Nanobody substitutions against a bacterial nucleoside triphosphate pyrophosphatase

Target, nucleoside triphosphate pyrophosphatase: MGIILASSSPRRKKILEDLGYNFKCISPNIDESNNDNLESIDYVLRISESKASHVWRGYKDSHVLSGDTIIDFNGEIIGKPSSNNEAFKIIDKLSNKTHSVISGLSLFYDGKAITIFDKTDVTFKKLSKSIIENYIESFDVLDKAGAYNIEDAENILIKHIDGCYNNIVGFPLKKFKMSKIKTILDNL

Starting nanobody, numbered sequentially along its chain: QVQLVESGGGLVQAGGSLRLSCAASGSIAGMTQAGWYRQAPGKQRELVAAIKGDGSTKYADSVKGRFTISRDNAKNTVYLQMNSLKPGDTAVYYCNLLFRRGSELESYWGQGTQVTVSS

Predicted starting complex, target first:
């Protein structure tokens, strides 16, 4: 009968705390493979719901909130690099180009879900090899989609952001504030 | 708010057929997608078949040519015709209905119906 955040993301936890909600956290454990070759938005919606529903099955009296965040570049989902060499290739591919960060947020309760998403466009500066190498040496890039997080990259890699900043962080806050999800949570 | 009730499951011998029905408590005419999922003991829930609002369909490789998804908007019902059943099709089958409104997606699930295929 309370709120569960089905996420291990410290940033999603902090945003939900700052919004004034009381909740407990339970990490989801699902297969996030894109076996159905879903387009980026549909994939994010599917995974967000799957994380929430997986945890809900153990806590059926609760409202379970979860999310997922991906980077889309020209229709390709850009994952986490497995090495610094792969991180370099990813950042170089995005150099002087615009990619989209897509975050989903799903509320699962009583056998149903409401899932929202938002899309933020991020444009990288034109980046020299030395700038990319310096960034990779300075920050932890290997567990991050696209080989960056916004806080580390903002003044180094990024030229322009068009959309909600918190969406890049992993929480579609602008859309959440206008959503049925917020309305439901506020009436608990 | 839409409630879904699956029916038509049961025990059937290999090679047999079953027709699953998913009755919705409200209109399905505006749906974005309906799907049938299944979950065998000890396995994760997997997509079996989907039908989109435009009528296009998708099937898991394991059921292609044997299963057919369809819908009847007048009866607010989604069907799964299952032919040439195999013991490996044994699972609880779940109906799912999706409605997309801009950046919001509403998803509804039934409680499931058991299908058991004996050798």
């Amino acid at each position: 009968m309370g709120i569960i955040l089905a996420s291990s993301s410290p940033r999603r936890k902090k945003i939900l705390e700052d919004l004034g909600y009381n909740f407990k956290c339970i990490s989801p454990n699902i297969d996030e493979s894109n076996n159905d070759n879903l387009e980026s938005i549909d994939y994010v919606l599917r995974i967000s719901e799957s994380k929430a529903s997986h945890v809900w099955r153990g806590y059926k009296d609760s409202h379970v909130l979860s999310g997922d965040t991906i980077i889309d570049f020209n229709g390709e989902i850009i994952g986490k690099p497995s090495s610094n060499n792969e991180a370099f290739k990813i950042i170089d591919k995005l150099s002087n180009k615009t990619h989209s960060v897509i975050s989903g947020l799903s509320l699962f309760y009583d056998g149903k879900a409401i899932t929202i998403f938002d899309k933020t466009d991020v444009t990288f500066k034109k980046l020299s090899k030395s700038i990319i190498e310096n960034y990779i040496e300075s920050f932890d890039v290997l567990d991050k989609a696209g080989a960056y997080n916004i806080e580390d990259a903002e003044n180094i890699l990024i030229k322009h952001i068009d959309g909600c900043y918190n969406n890049i962080v992993g929480f579609p806050l602008k859309k959440f504030k206008m959503s049925k999800i917020k309305t439901i949570l506020d009436n608990l | 708010q839409v409630q879904l009730v699956e029916s038509g499951g049961g025990l059937v011998q290999a090679g047999g057929s079953l027709r699953l029905s998913c009755a919705a408590s409200g209109s399905i005419a505006g749906m974005t997608q309906a799907g049938w999922y299944r979950q065998a003991p000890g396995k994760q829930r997997e997509l079996v078949a989907a039908i989109k609002g435009d009528g296009s369909t998708k099937y898991a490789d394991s059921v292609k040519g044997r299963f057919t998804i369809s819908r009847d908007n007048a009866k607010n019902t989604v069907y799964l015709q299952m032919n040439s059943l195999k013991p490996g099709d044994t699972a609880v089958y779940y109906c799912n209905l999706l409605f997309r409104r801009g950046s919001e997606l509403e998803s509804y699930w039934g409680q499931g119906t058991q299908v058991t295929v004996s050798s």

None of these binders has been made or assayed, so all structures and binding effects are predictions.

The first mutant, p.Ser103Asp in CDR3, leaves predicted binding essentially unchanged from the starting baseline. Ser103 lies against target Phe117 and shares a backbone hydrogen bond with it. Aspartate trades both for a salt bridge to target Lys175, while binder Lys58 gains one to target Asp36. Gains and losses may roughly cancel, and the baseline stays.

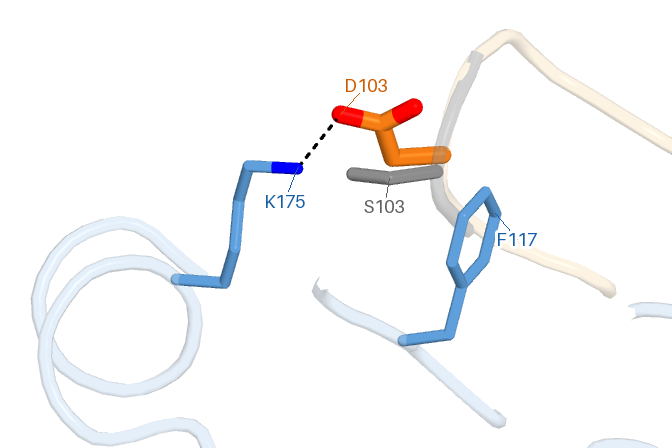
The p.Ser103Asp site with target Phe117 and Lys175, with old side chains in gray, new ones in orange and target residues in blue. In every panel, a dashed line is a polar contact in that particular model; the discussion ignores those that don't recur across predictions.

The CDR3 mutant p.Ser103Ile + p.Leu105Gln + p.Glu106Tyr + p.Ser107Asn is predicted to bind worse. Ile103 leaves target Phe117 for Lys175, Met178 and Ser179, and Gln105 lacks leucine's contact with target Leu45. Tyr106 exchanges a salt bridge to target Lys180 for packing against Ile114, while Asn107 retains serine's hydrogen bonds. The loss cannot be assigned to any one substitution.

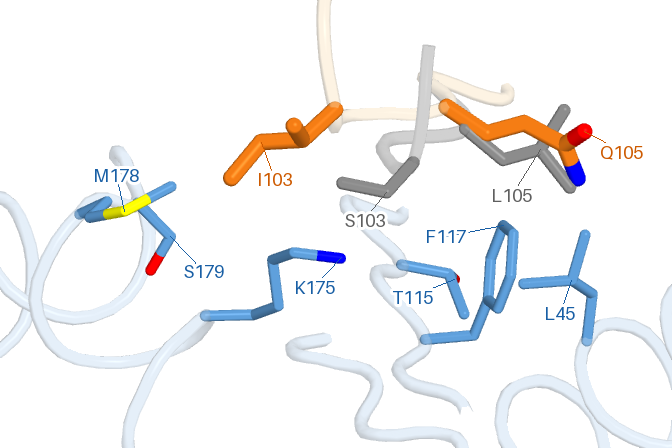
Substitutions p.Ser103Ile and p.Leu105Gln with target Leu45, Phe117, Lys175 and Met178.

With p.Lys58Arg + p.Ser103Gly + p.Leu105Ile + p.Ser107Gly, predicted binding is greatly reduced. In CDR2, Arg58 loses lysine's hydrogen bond to the target Asp36 backbone and sits near the like-charged target Arg46. Ile105 preserves leucine's contacts, but Gly103 loses target Phe117 and Gly107 cannot hydrogen-bond to target Glu49 as serine does. Two glycines may also make the loop too flexible.

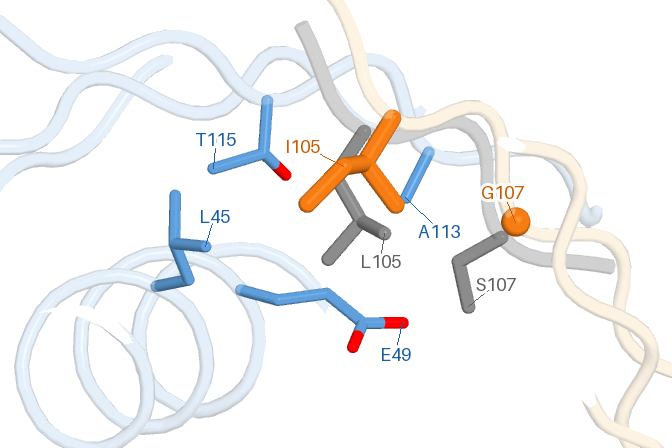
Substitutions p.Leu105Ile and p.Ser107Gly with target Leu45, Glu49, Ala113 and Thr115.

The combination p.Glu104Ile + p.Leu105Trp + p.Ser107Gly + p.Tyr108Phe is predicted to destabilize the complex severely. It cannot be placed reliably on the target, so its contacts are unknown. Tryptophan may be too large for the space beside target Leu45, and glycine again removes the hydroxyl that meets target Glu49.

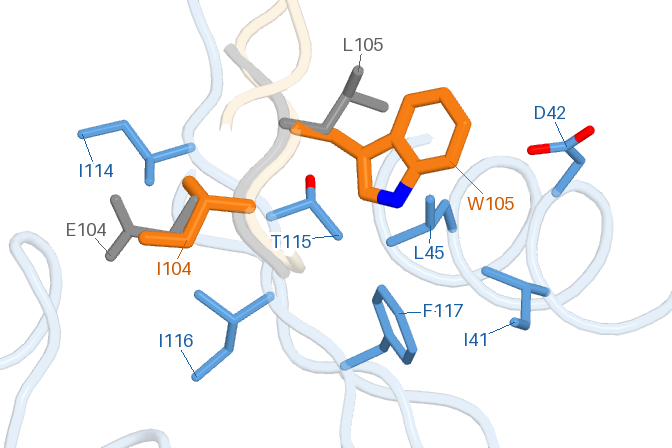
Substitutions p.Leu105Trp and p.Glu104Ile overlaid on the baseline pose, with target Leu45, Thr115 and Ile116.

On its own, p.Ser107Arg is predicted to bind much more weakly. Arginine keeps the backbone hydrogen bond to target Ala113 and replaces serine's hydrogen bond to target Glu49 with a salt bridge, while neighboring binder residues gain contacts. These contacts do not explain the loss. One possibility is that the site accommodates only a small side chain.

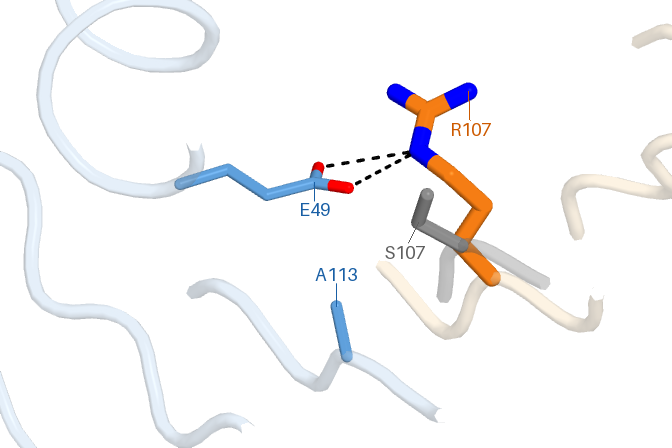
The p.Ser107Arg site with target Glu49 and Ala113.

Predicted binding falls steeply for p.Arg100Tyr + p.Gly102Trp, and no dependable binding geometry emerges. Tyrosine cannot reproduce the salt bridge from Arg100 to target Asp42. Gly102 only grazes target Phe117, but tryptophan there could crowd the target or restrict the bend of CDR3.

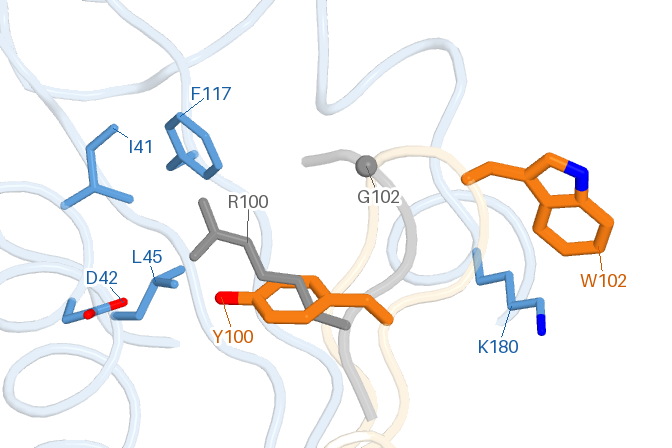
Substitutions p.Arg100Tyr and p.Gly102Trp with target Asp42, Leu45 and Phe117.

The substitution p.Glu104Asp is predicted to bind worse. Glu104 rests against target Ile116 and hydrogen-bonds to the target Lys180 backbone, whereas aspartate only brushes target Thr115 and Ile116. The shorter side chain apparently keeps a charge near a hydrophobic surface without the contacts that offset it.

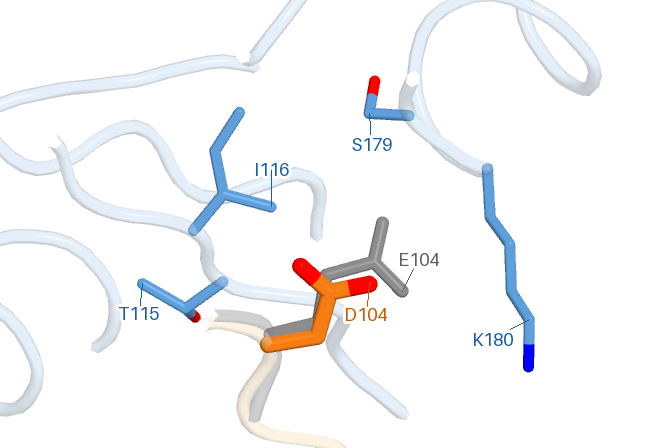
The p.Glu104Asp site with target Thr115, Ile116 and Lys180.

For p.Tyr108Glu, predicted binding is sharply reduced and the binder's position becomes uncertain. In the baseline, the Tyr108 ring lies against target Lys112. Although glutamate could in principle pair with lysine, the result suggests that ring packing matters more here than opposite charge.

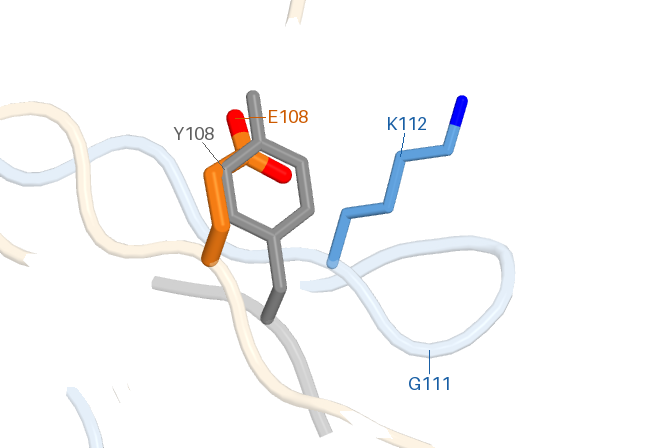
The p.Tyr108Glu site with target Gly111 and Lys112.

The mutant p.Glu104Asp + p.Leu105Ser + p.Glu106Asn + p.Tyr108Arg is predicted to bind far worse, with no trustworthy placement. It includes the unfavorable Asp104 and removes the side chains that contact target Leu45, Lys180 and Lys112. Arginine could also repel that last lysine, but the individual effects cannot be separated.

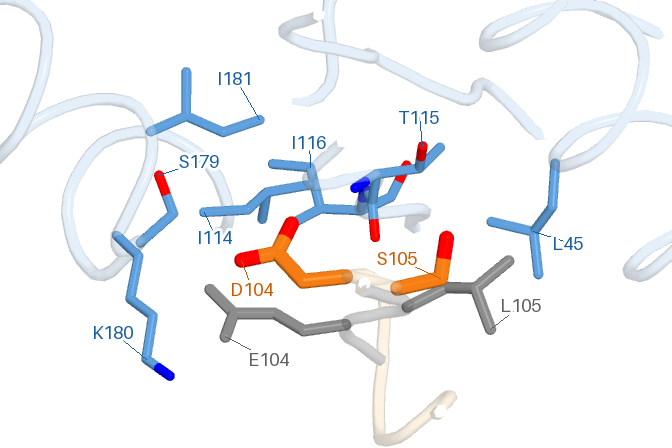
Substitutions p.Glu104Asp and p.Leu105Ser overlaid on the baseline pose, with target Leu45, Ile116 and Lys180.

Taken alone, p.Glu104Ile is predicted to stabilize the complex, and it becomes the baseline. Isoleucine gives up the hydrogen bond to target Lys180 and makes only light contact with the target strand from Ile114 to Ile116. Elsewhere, binder Lys58 forms a salt bridge with target Asp36, and binder Arg100 settles against target Leu45. An uncharged, β-branched residue plausibly suits this hydrophobic strand better than either acid. Its benefit was evidently masked in the earlier combination containing Trp105.

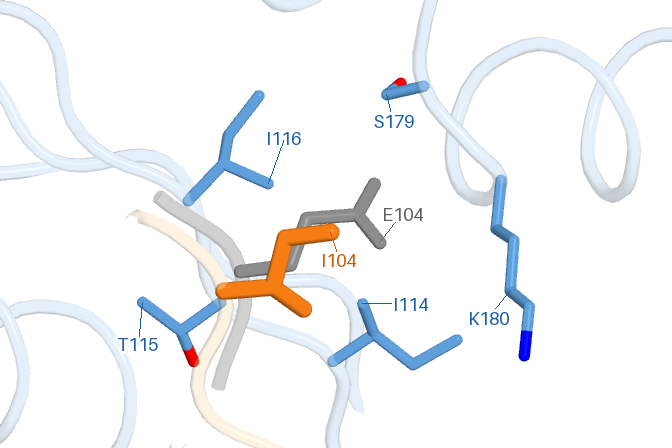
The p.Glu104Ile site with target Ile114, Thr115, Ile116 and Lys180.

Adding p.Lys58Ile + p.Gly102Ser + p.Leu105Phe + p.Ser107Gly is predicted to weaken binding drastically. The complex is too uncertain for contacts to be read. The substitutions remove the side chains that bond to target Asp36 and Glu49, and put a ring where leucine meets target Leu45. Any of these, or the loss of binder Gly102, could contribute.

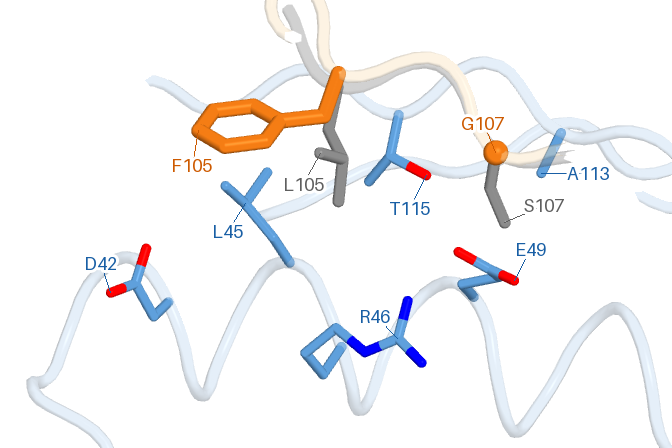
Substitutions p.Leu105Phe and p.Ser107Gly overlaid on the baseline pose, with target Leu45, Glu49 and Thr115.

The pair p.Leu105Gln + p.Glu106Tyr is predicted to bind more tightly and is carried forward. Like leucine, Gln105 contacts target Leu45 and keeps the backbone hydrogen bond to Thr115. Tyr106 replaces the salt bridge to target Lys180 with packing against Ile114, and binder Ser103 gains a hydrogen bond to target Lys175. Covering more hydrophobic surface may outweigh the lost charge pair. Both substitutions appeared in the second mutant, whose loss therefore probably reflects Ile103, Asn107 or its retention of Glu104.

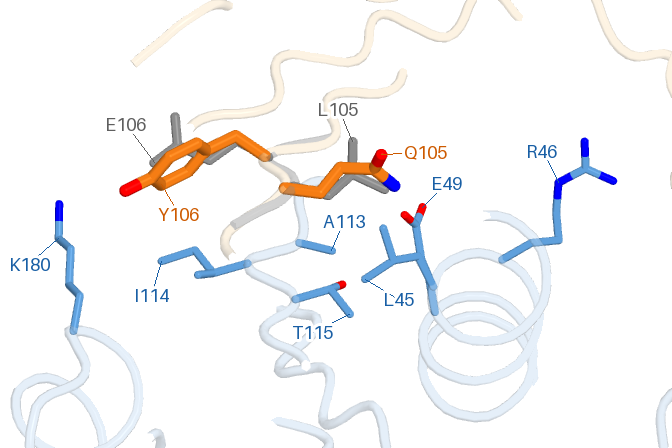
Substitutions p.Leu105Gln and p.Glu106Tyr with target Leu45, Ile114, Thr115 and Lys180.

With p.Ile104Arg + p.Tyr106Gln + p.Ser107Glu + p.Tyr108Phe, predicted binding is much reduced and the docking is unreliable. Polar side chains replace those that now cover target Ile116 and Ile114. Glu107 would also face target Glu49, where repulsion is likely. The effect of removing the Tyr108 hydroxyl remains unresolved.

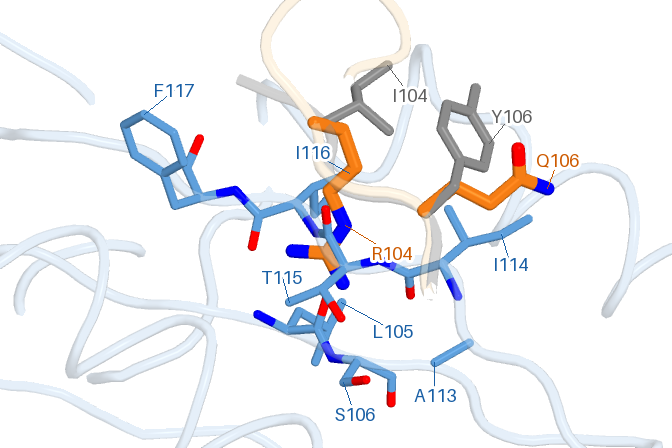
Substitutions p.Ile104Arg and p.Tyr106Gln overlaid on the baseline pose, with target Ile114, Thr115 and Ile116.

The mutant p.Gln105Val + p.Ser107Tyr is predicted to destabilize the complex greatly, leaving no well-defined arrangement. Valine may not reach target Leu45 as glutamine does. Tyrosine puts a large ring in place of the serine bonded to target Glu49, which may repeat the difficulty seen with arginine.

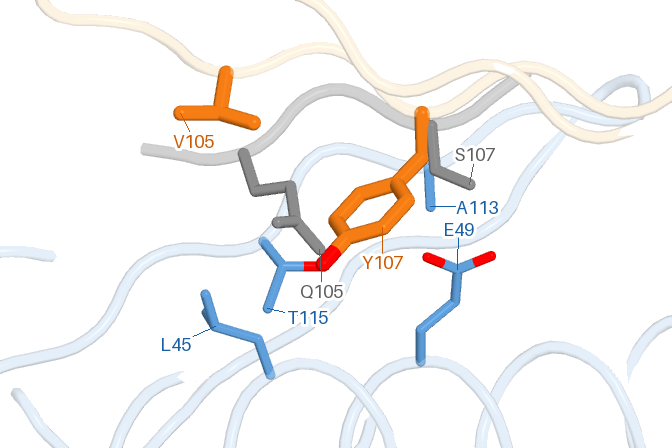
Substitutions p.Gln105Val and p.Ser107Tyr overlaid on the baseline pose, with target Leu45, Glu49 and Ala113.

For p.Met31Ala + p.Arg101Glu + p.Ser103Tyr + p.Ile104Val, predicted binding is improved, and all four substitutions are kept. Tyr103 loses serine's hydrogen bond to target Lys175 but lies across target Ile116, Phe117 and Lys175, preserving the backbone bond to Phe117. Val104 maintains the contact with target Ile116. Binder positions 31, in CDR1, and 101 make no persistent target contact before or after. The broader tyrosine surface is a plausible source of the gain, although no mutant isolates it.

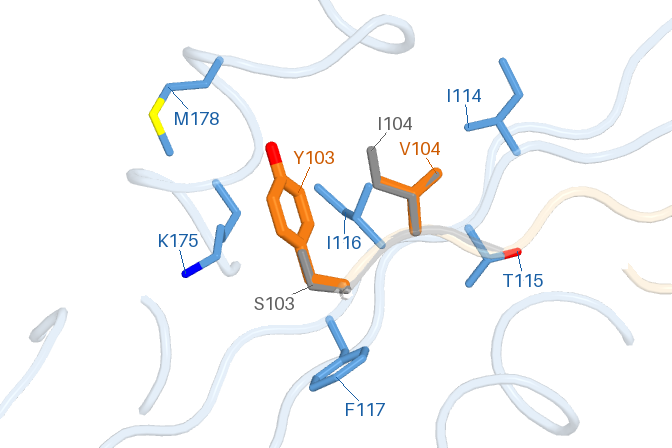
Substitutions p.Ser103Tyr and p.Ile104Val with target Ile116, Phe117 and Lys175.

This mutant is the best overall. It carries p.Met31Ala + p.Arg101Glu + p.Ser103Tyr + p.Ile104Val + p.Leu105Gln + p.Glu106Tyr, has a confidently modelled interface, and is predicted to bind far better than the starting nanobody.

Final sequence: QVQLVESGGGLVQAGGSLRLSCAASGSIAGATQAGWYRQAPGKQRELVAAIKGDGSTKYADSVKGRFTISRDNAKNTVYLQMNSLKPGDTAVYYCNLLFREGYVQYSYWGQGTQVTVSS

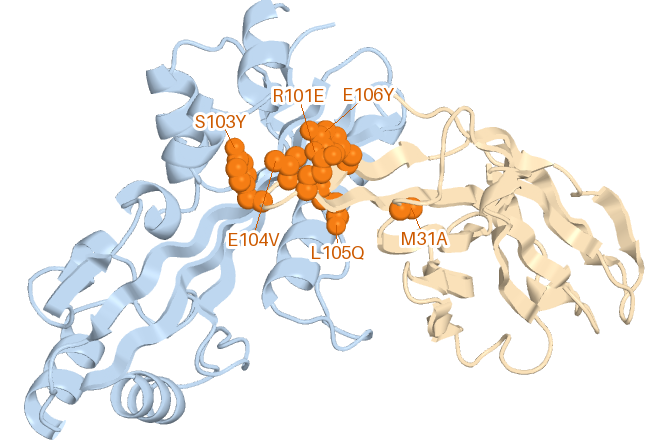
The final complex, with the target in pale blue, the binder in pale orange and side chains that differ from the start as orange spheres.

The predictions favor a CDR3 that runs along the target strand, with backbone hydrogen bonds from binder positions 103, 105 and 107, and from framework Trp109, to target Phe117, Thr115, Ala113 and Gly111. Position 104 favors an uncharged, branched side chain beside target Ile116. The best design also has tyrosines at 103 and 106, covering target Phe117 and Ile114, and glutamine at 105, where leucine also reaches target Leu45. It retains Ser107 for target Glu49, the Tyr108 ring for target Lys112, and Arg100 and Lys58 for target Asp42 and Asp36.

The predictions most directly disfavor aspartate at 104, arginine at 107 and glutamate at 108. Every mutant that replaces Ser107 is predicted to bind worse. Large rings at 102 or 105 and added glycines in CDR3 also appear unfavorable, though they occur only in combinations. Overall, the modelled gains accompany nonpolar coverage of the strand with its backbone pairing intact, and an added salt bridge alone is not enough.